# Shaping a minibinder for L-threonylcarbamoyladenylate synthase

The target, L-threonylcarbamoyladenylate synthase from Candidatus Falkowbacteria: MEKIKIDLENIKKEDVALVVKYLREGGVVVLPTDTVYGLHCDANSLTAIRKIYKIKKKTKQKPLLILVNSMAMLEKYCFLSRNQKKIINKNIKQKNRAETVVLKSRKVLPLEINYGLDSQAVRLLSKLSNSFRSDFIRTVIKKLGTPLVSTSLNISEKKPLNDPESVLGYFKTDKPDLAVDAGRILGKPSRILDIRERKIINVLRE

The starting binder, 72 residues long: HPRLSDAEARRLFAEMEREYRSAIKNGASLRDQFILYREMHRLAEKHPALDDEFQRVDRAYQRHMYKKAKWD

A model of the two together, with the target as the first chain:
């Protein structure tokens, strides 16, 4: 597993290019986000999706979230009503807590990403809602041109890692290809809200 | 591969559906349940005669899997 150190306040093009190279080659990458570290891959890469599930080694594996960097990208992969767009835009403008929404999937990604569900959890990363801390991953998504898979940085049901120093010794046989170290991140995972039903916001994770 | 007749496809689908329902009853992992669903999905893609049968299975699958599979 290769490791690089970055400064989230001073993003270098060569670091973005290296991450994009790994993603395009079907790699799994540990990335810093505005909230927590995660395991990420190209959402169109079946090889990388299968590698994430091997790394996680869960008997009851969970469907994977996707990260997008624009409403236009989101609409390529999920159905959006006018009201759902309003909910998402309102949540972005509020800085309180990162929010992931569950939408009806267009089912254009590999079935393995979400266990063949008609729904997809997606988080829109926007510079309106975030500080500079999401700039790196938003730049990666922009250059890659596809959504990123996002899931917790752990094995099985263990506590997620928040410190990249722990990553190098944590994984054994099945491990990420690249880890991007931006220091310790003490955030909380996003809230998850199912907004598919009209007039109902169903909170799936606080 | 030569394609199955409609009757052969319906018979194979019925076997797959029995296996899938047995896996649920016996507490198979969500991954194993998905694999069985995926094979039914693939067979139905090749055989439009299965559209009604697959839609019934798919509606049940969607409700069951959504309830059981927690997002991470």
């Amino acid at each position: 597993m290769e490791k690089i150190k970055i400064d989230l306040e001073n993003i270098k093009k060569e670091d973005v290019a290296l991450v994009v190279k790994y993603l395009r080659e079907g790699g799994v990458v540990v990335l810093p986000t505005d909230t927590v570290y995660g395991l990420h891959c190209d959402a169109n890469s079946l090889t990388a999706i299968r590698k994430i599930y091997k790394i996680k080694k869960k008997t009851k594996q969970k469907p994977l979230l996707i990260l997008v960097n624009s409403m236009a990208m989101l609409e390529k992969y999920c159905f959006l009503s006018r009201n759902q767009k309003k909910i998402i835009n309102k949540n972005i403008k509020q800085k309180n807590r990162a929010e992931t929404v569950v939408l009806k999937s267009r089912k254009v990604l590999p079935l393995e990403i979400n266990y063949g569900l008609d729904s997809q959890a997606v988080r829109l990363l926007s510079k309106l809602s975030n500080s500079f801390r999401s700039d790196f991953i938003r730049t990666v998504i922009k250059k890659l041109g596809t959504p990123l898979v996002s899931t917790s940085l752990n094995i099985s049901e263990k506590k997620p890692l928040n410190d990249p120093e722990s990553v190098l010794g944590y994984f054994k046989t099945d491990k990420p290809d690249l880890a991007v170290d931006a220091g310790r991140i003490l955030g909380k995972p996003s809230r998850i809200l199912d907004i598919r039903e009209r007039k109902i916001i169903n909170v799936l994770r606080e | 591969h030569p394609r199955l007749s409609d009757a052969e496809a319906r018979r194979l689908f019925a076997e797959m559906e029995r296996e899938y329902r047995s896996a649920i009853k016996n507490g198979a992992s969500l991954r194993d349940q998905f694999i069985l669903y995926r094979e039914m999905h693939r067979l139905a893609e090749k055989h439009p005669a299965l559209d009604d049968e697959f839609q019934r299975v798919d509606r049940a699958y969607q409700r069951h899997m959504y309830k059981k599979a927690k997002w991470d």

The site centers on the target's Tyr115–Asp118 loop. The binder's second helix meets target Leu111, Glu112 and Tyr115, its third helix follows the loop, and its tail reaches target Lys62, Pro63 and the nearby strands.

Every structure and outcome here is a computer's prediction, not a laboratory measurement. Each variant is made from the running best, initially the starting binder, and compared with it.

## Q62R and D72E

True or false: these substitutions would cost the binder some binding.

Prediction: True, much is lost. Binder Gln62, in the third helix, hydrogen-bonds to the backbone of target Gly116 and Asp118, while the binder's terminal Asp72 pairs with target Lys56 and bonds to Thr151 and Ser152. Longer side chains may overshoot these partners, but the variant cannot be placed reliably.

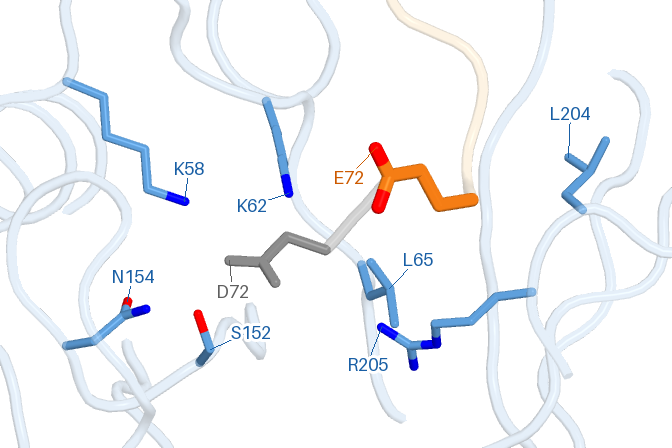
D72E overlaid on the earlier pose near target Lys62 and Ser152, with the old side chain gray, the new one orange and target residues blue. Each close-up shows one of several predicted models, with close polar atoms joined by dashes; some don't hold up in repeat predictions, and the text doesn't count them.

## L30I, M65A, A69P and D72S

Do these make a better binder, a worse one, or an equivalent?

Prediction: A worse binder. Binder Met65, in the third helix, covers target Tyr115 and Leu117, whereas alanine hardly reaches Leu117. In the binder's tail, Pro69 only grazes target Pro63, and Ser72 gives up the salt bridge to target Lys56. Binder Ile30 still meets target Tyr115, so the other substitutions look likelier causes.

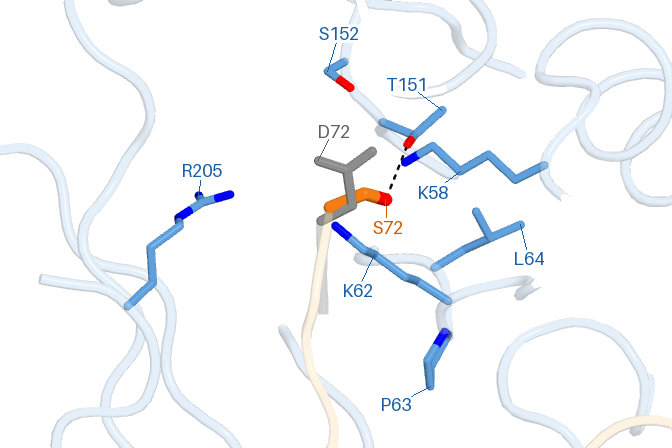
D72S beside target Lys62, Thr151 and Ser152.

## Q62S, M65A, W71F and D72N

Is this set neutral as far as binding goes?

Prediction: No, it is highly detrimental. Binder Trp71 nestles among target Pro63, Val102, Ala121 and their neighbors. Phenylalanine may underfill that pocket, while the other substitutions shorten loop-facing side chains and remove a charge. No dependable complex emerges to test this reading.

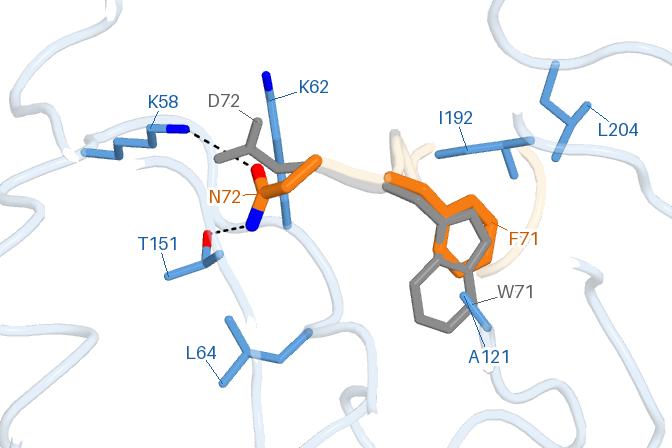
W71F and D72N near target Lys62, Ala121 and Thr151.

## Q62N and Y66M

Is this variant a stronger binder than the running best?

Prediction: No, weaker. Binder Asn62, a carbon shorter than glutamine, keeps the bond to target Asp118's backbone but misses Gly116. Binder Tyr66 bonds to target Asp194 and leans on Arg196; methionine trades both for contact with Leu117. The lost polar links plausibly outweigh the gains.

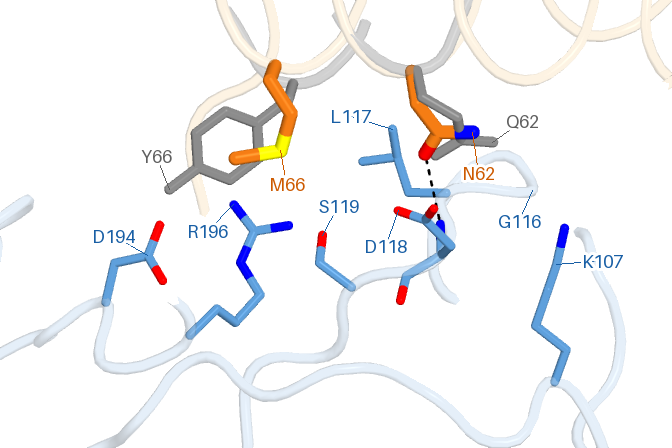
Q62N and Y66M with target Gly116, Asp118, Asp194 and Arg196.

## K46D and A69V

Is this pair bad news for binding?

Prediction: No, it is good news. In the binder's tail, Ala69 touches only target Pro63, while the branched valine also reaches Leu117, linking two nonpolar surfaces. Binder position 46, in the second helix, has no consistent partner before or after. Valine therefore seems the likelier contributor, though binder Tyr37 also gains a hydrogen bond to target Lys107. Both substitutions carry forward.

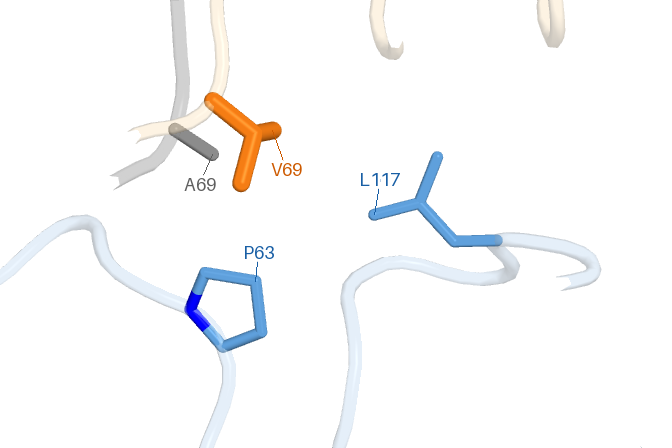
A69V with target Pro63 and Leu117.

## Y37F, Q62L, Y66F and D72F

Should these strengthen or weaken binding?

Prediction: They weaken it greatly. Without their hydroxyls, binder positions 37 and 66 lose hydrogen bonds to target Lys107 and Asp194, and binder Leu62 cannot make glutamine's bonds to the loop backbone. Binder Phe72 exchanges a salt bridge, now with target Lys62, for contact with Ile192 and Arg205. Stripping so much polar chemistry probably does the damage.

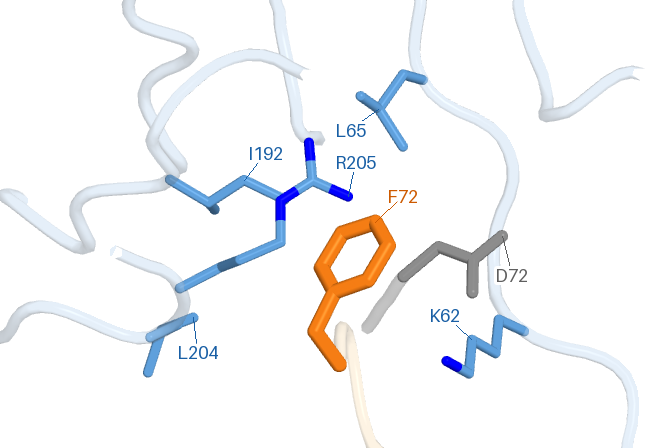
D72F near target Ile192 and Arg205, with the old binder overlaid on the new pose.

## R31K, F34N, R38D and V69Q

True or false: this set would cost some binding.

Prediction: True, and the loss is large. Binder Phe34, in the second helix, rests against target Leu111 and Tyr115, and binder Arg38 pairs with target Glu112. Aspartate would put acid beside acid, while amides at binder positions 34 and 69 would suit nonpolar partners poorly. This is inference, since the variant's placement is uncertain.

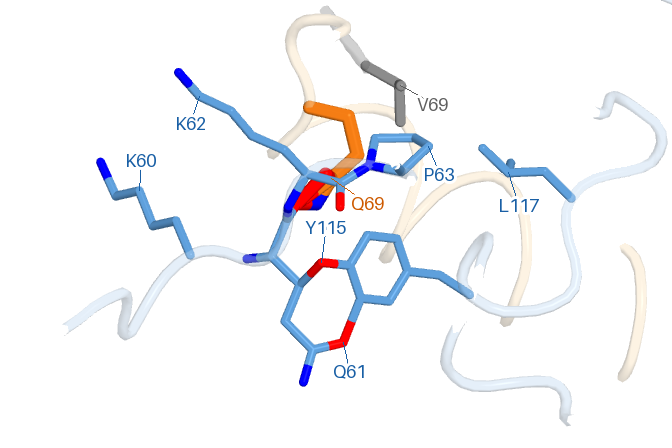
V69Q near target Pro63, Tyr115 and Leu117.

## R31F, F34M, R42Y and M65Q

How does this binder compare: better, worse or equivalent?

Prediction: Far worse. Binder Phe31 gains packing against target Tyr53, Lys58 and Tyr115, and binder Tyr42 removes a positive charge near target Arg50. However, binder Met34 loses the ring's contacts with target Leu111 and Gly116, and binder Gln65 lets go of target Tyr115. Central packing may matter more than these gains.

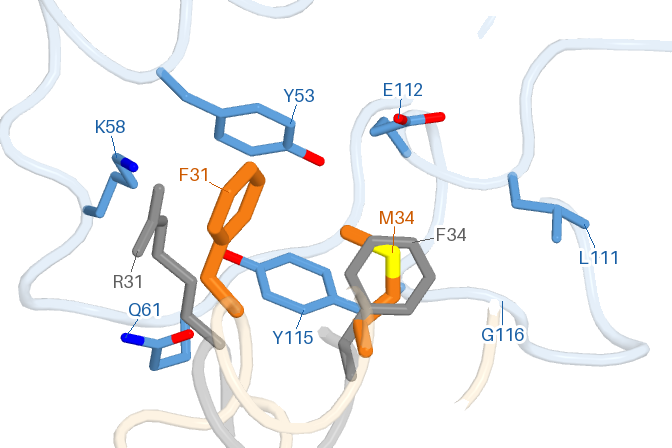
F34M and R31F with target Tyr53, Leu111 and Tyr115.

## Q62M and W71T

Is this a neutral change for binding?

Prediction: No, it is very harmful. The binder adopts a different pose, with its Thr71 against target Glu157 and its Met62 against target Val102 and Leu204. Losing both the large indole ring and glutamine's bonds to the loop backbone probably removes what held it in register.

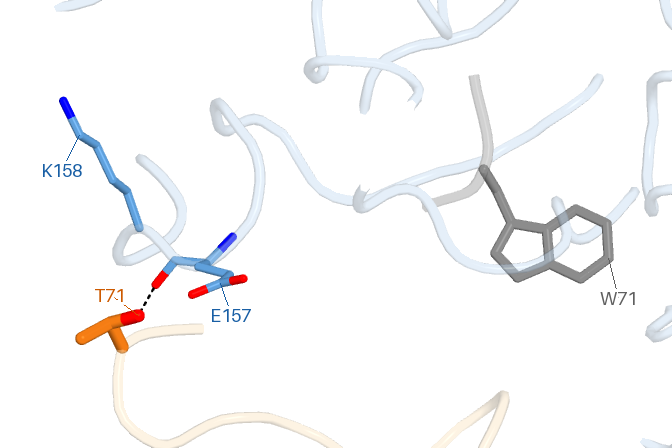
W71T near target Glu157 and Lys158, with the old binder overlaid on the new pose.

## L30V, Y61E, M65H and D72N

Does this variant bind more strongly than the running best?

Prediction: No, much more weakly. Binder Leu30 and Met65 press against target Tyr115, and binder Tyr61 hydrogen-bonds to its backbone. Changing them together may dismantle that grip, while binder Asn72 lacks the side-chain charge that paired with target Lys62. The new contacts cannot be read with confidence.

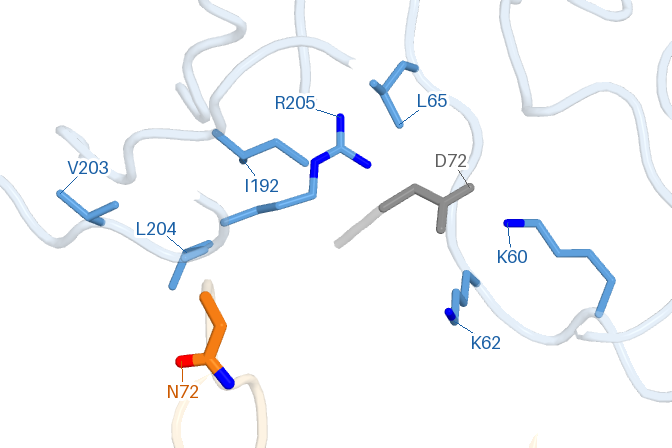
D72N overlaid on the earlier pose near target Lys62 and Arg205.

## S29A, Y61E, Y66H and K70R

Would these spell bad news for binding?

Prediction: Yes, very bad news. Binder Ser29 only brushes target Gln61, and K70R conserves the charge beside target Lys62. Suspicion falls on the binder's third-helix tyrosines, whose shorter replacements may not reach target Tyr115 and Asp194, though there is no trustworthy arrangement to confirm it.

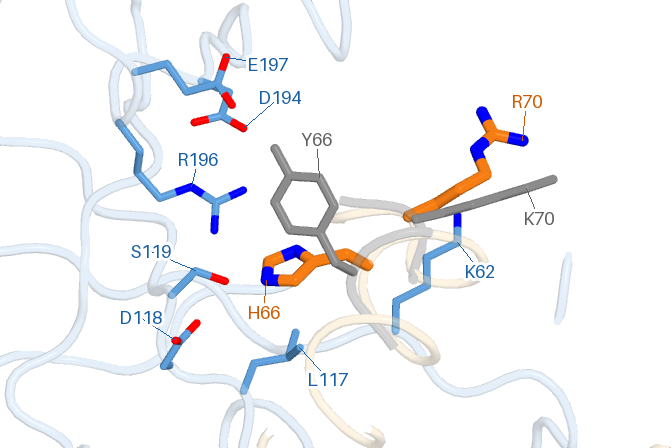
Y66H and K70R with target Lys62, Asp194 and Arg196.

## R31P, H41Y, M65N and D72Y

Is this variant expected to strengthen or weaken binding?

Prediction: It strengthens it greatly. Binder Tyr72 gives up the salt bridge to target Lys62, lying instead against Ile192, Leu204 and Arg205 and hydrogen-bonding to Leu204's backbone. An aromatic ring plausibly suits these carbon-rich strand side chains.

Binder Pro31 sits against target Lys60 and Tyr115, where arginine made only glancing contact, and its neighbor Leu30 now also reaches target Pro63 and Leu117. Binder Tyr41 keeps contact with target Leu111, and binder Asn65 keeps target Leu117 but loses Tyr115. No substitution can be credited alone, and all four carry forward.

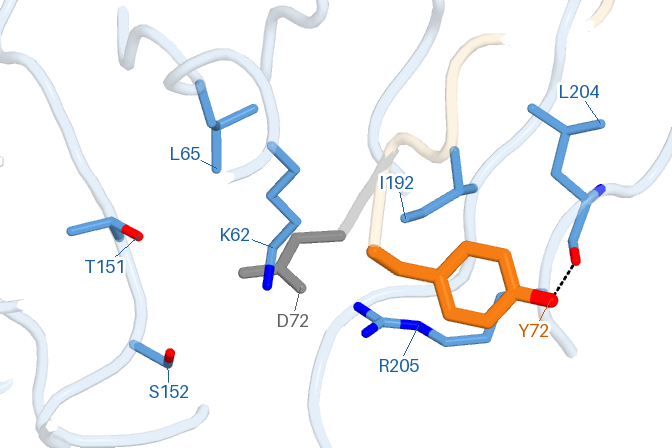
D72Y with target Lys62, Ile192, Leu204 and Arg205.

## R38K and Y66Q

True or false: this pair would sacrifice some binding.

Prediction: True, binding declines. Binder Lys38 preserves arginine's salt bridge to target Glu112. Binder Tyr66, however, now lies along target Arg196 and Glu197 and hydrogen-bonds to both, while glutamine merely skims Arg196. Losing the ring is the more plausible cause.

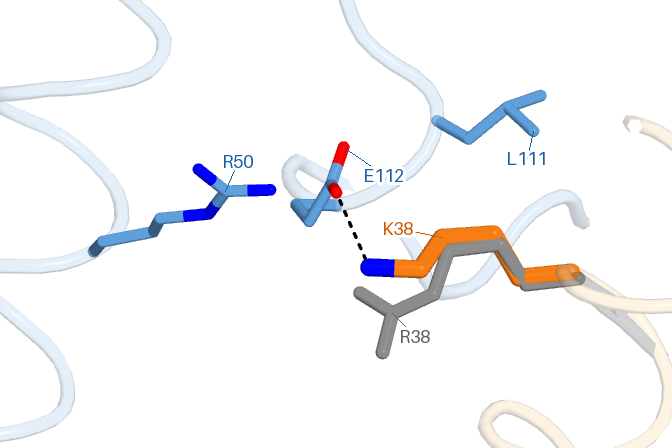
R38K near target Arg50, Leu111 and Glu112.

## Y41F and Y72F

Is the result a better, worse or equivalent binder?

Prediction: Equivalent. Binder Phe41 still meets target Leu111, and binder Phe72 still covers target Ile192, Leu204 and Arg205. The hydrogen bond to Leu204 disappears, suggesting that the rings matter more than the hydroxyls here. The running best keeps its tyrosines.

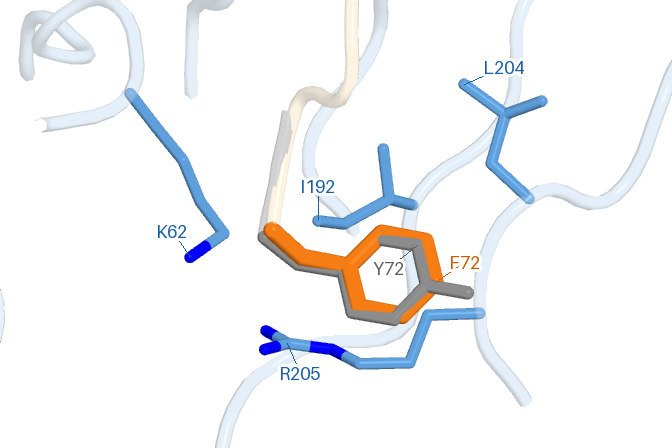
Y72F beside target Ile192, Leu204 and Arg205.

## D58Y, Q62R, Y66D and Y72L

Are these substitutions neutral for binding?

Prediction: No, they are strongly detrimental. Binder Arg62 and Asp66 form new salt bridges with target Asp118 and Arg196, respectively. Yet glutamine's bonds to the loop backbone vanish, binder Tyr58 forfeits a salt bridge with target Lys107, and binder Leu72 leaves the strand surface for target Lys62. New charge pairs apparently cannot replace the original fit.

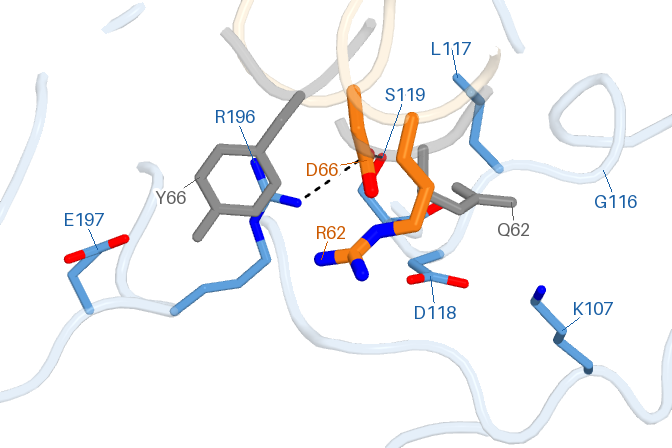
Y66D and Q62R with target Asp118, Ser119 and Arg196.

## L30A, P31Y, Q62I and W71I

Is this a stronger binder than the running best?

Prediction: No, far weaker. Smaller side chains at binder positions 30 and 71 would likely leave gaps around target Pro63 and Leu117, and binder Ile62 has no amide to offer the loop. With no convincing bound structure, the effect of tyrosine at binder position 31 is unclear.

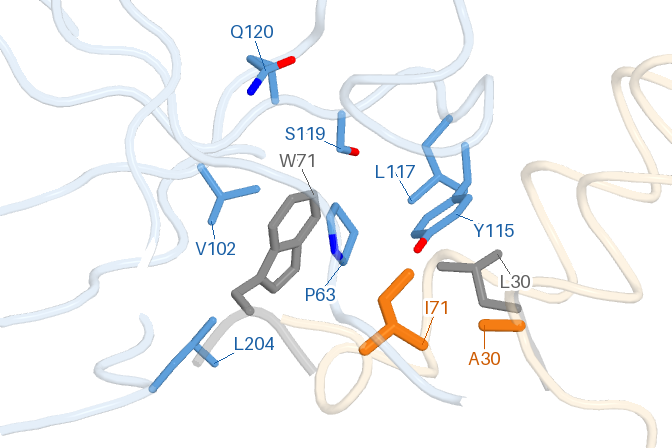
W71I and L30A overlaid on the earlier pose near target Pro63, Val102 and Leu117.

## L30N, Q62N, Y66W and Y72D

Might this set be bad news for binding?

Prediction: Yes, by a wide margin. Binder Asp72 finds salt bridges with target Lys56 and Lys58 but abandons Ile192, Leu204 and Arg205. Binder Asn30 loses target Pro63 and Leu117, and binder Asn62 again misses target Gly116. Binder Trp66 retains most of tyrosine's contacts, so lost packing elsewhere probably weighs more.

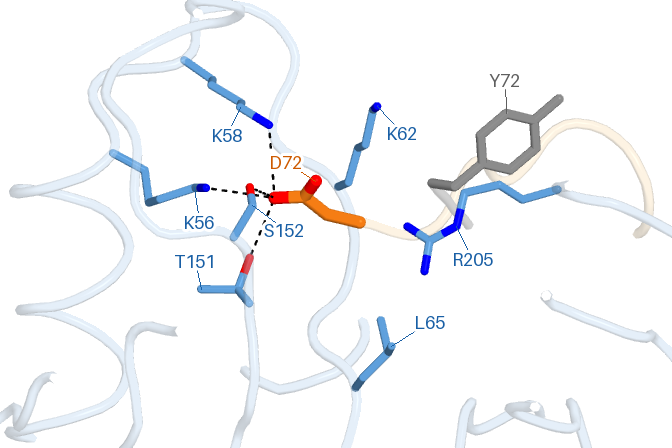
Y72D among target Lys56, Lys58, Thr151 and Ser152.

## L30V, F34L, R38L and D58N

Would these tighten or loosen binding?

Prediction: They loosen it considerably. Binder Val30 keeps only target Tyr115, and binder Leu34 falls short of target Leu111. Binder Leu38 and Asn58 lose the salt bridges to target Glu112 and Lys107. Being nonpolar seems insufficient along the second helix, where reach and charge probably count too.

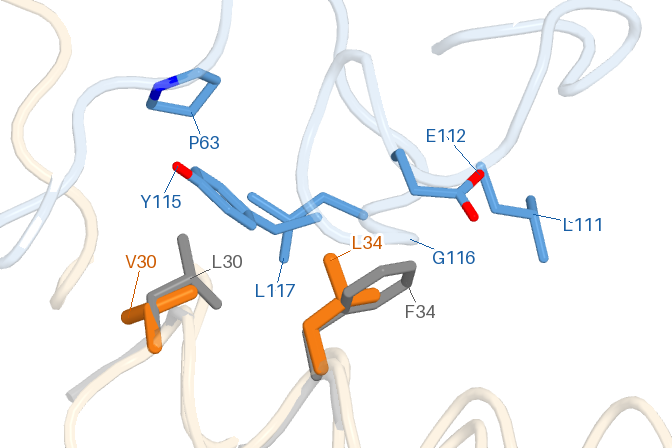
F34L and L30V with target Pro63, Leu111 and Tyr115.

## The final design

The overall best carries R31P, H41Y, K46D, M65N, A69V and D72Y. Its interface is confidently modelled, and it is predicted to bind far better than the start.

Its sequence: HPRLSDAEARRLFAEMEREYRSAIKNGASLPDQFILYREMYRLAEDHPALDDEFQRVDRAYQRHNYKKVKWY

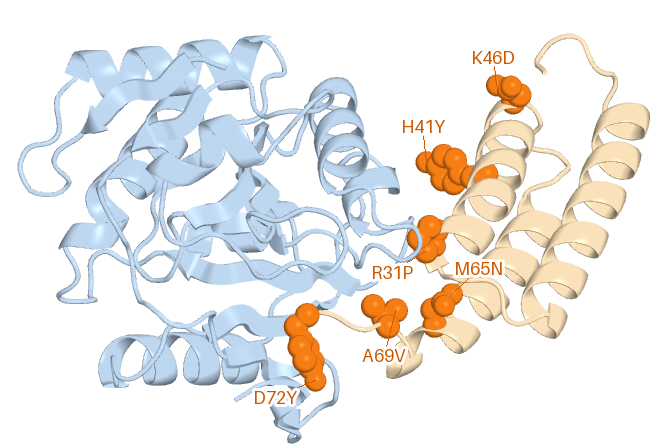
The final complex, with the target pale blue, the binder pale orange and side chains that differ from the start as orange spheres.

## What this target wants

Because substitutions always come in groups, preferences at single positions are inferences. Along the binder's second helix, the predictions favor Leu30 and Phe34 around target Tyr115, Arg38 opposite target Glu112, and a ring at position 41 against target Leu111.

In the binder's third helix, they favor hydrogen-bonding side chains with enough reach: Tyr61 and Gln62 for the backbone of the target's Tyr115–Asp118 loop, and Tyr66 for target Arg196 and Glu197.

In the binder's tail, they favor nonpolar bulk: Val69 against target Pro63 and Leu117, Trp71 in the pocket by target Val102, and tyrosine or phenylalanine at position 72 over target Ile192 and Leu204.

Avoid shrinking the large anchors, removing the groups that bond to the loop backbone, or trading close packing for extra salt bridges. Every variant that replaces binder Leu30, Phe34, Arg38, Tyr61, Gln62, Tyr66 or Trp71 is predicted to bind less well.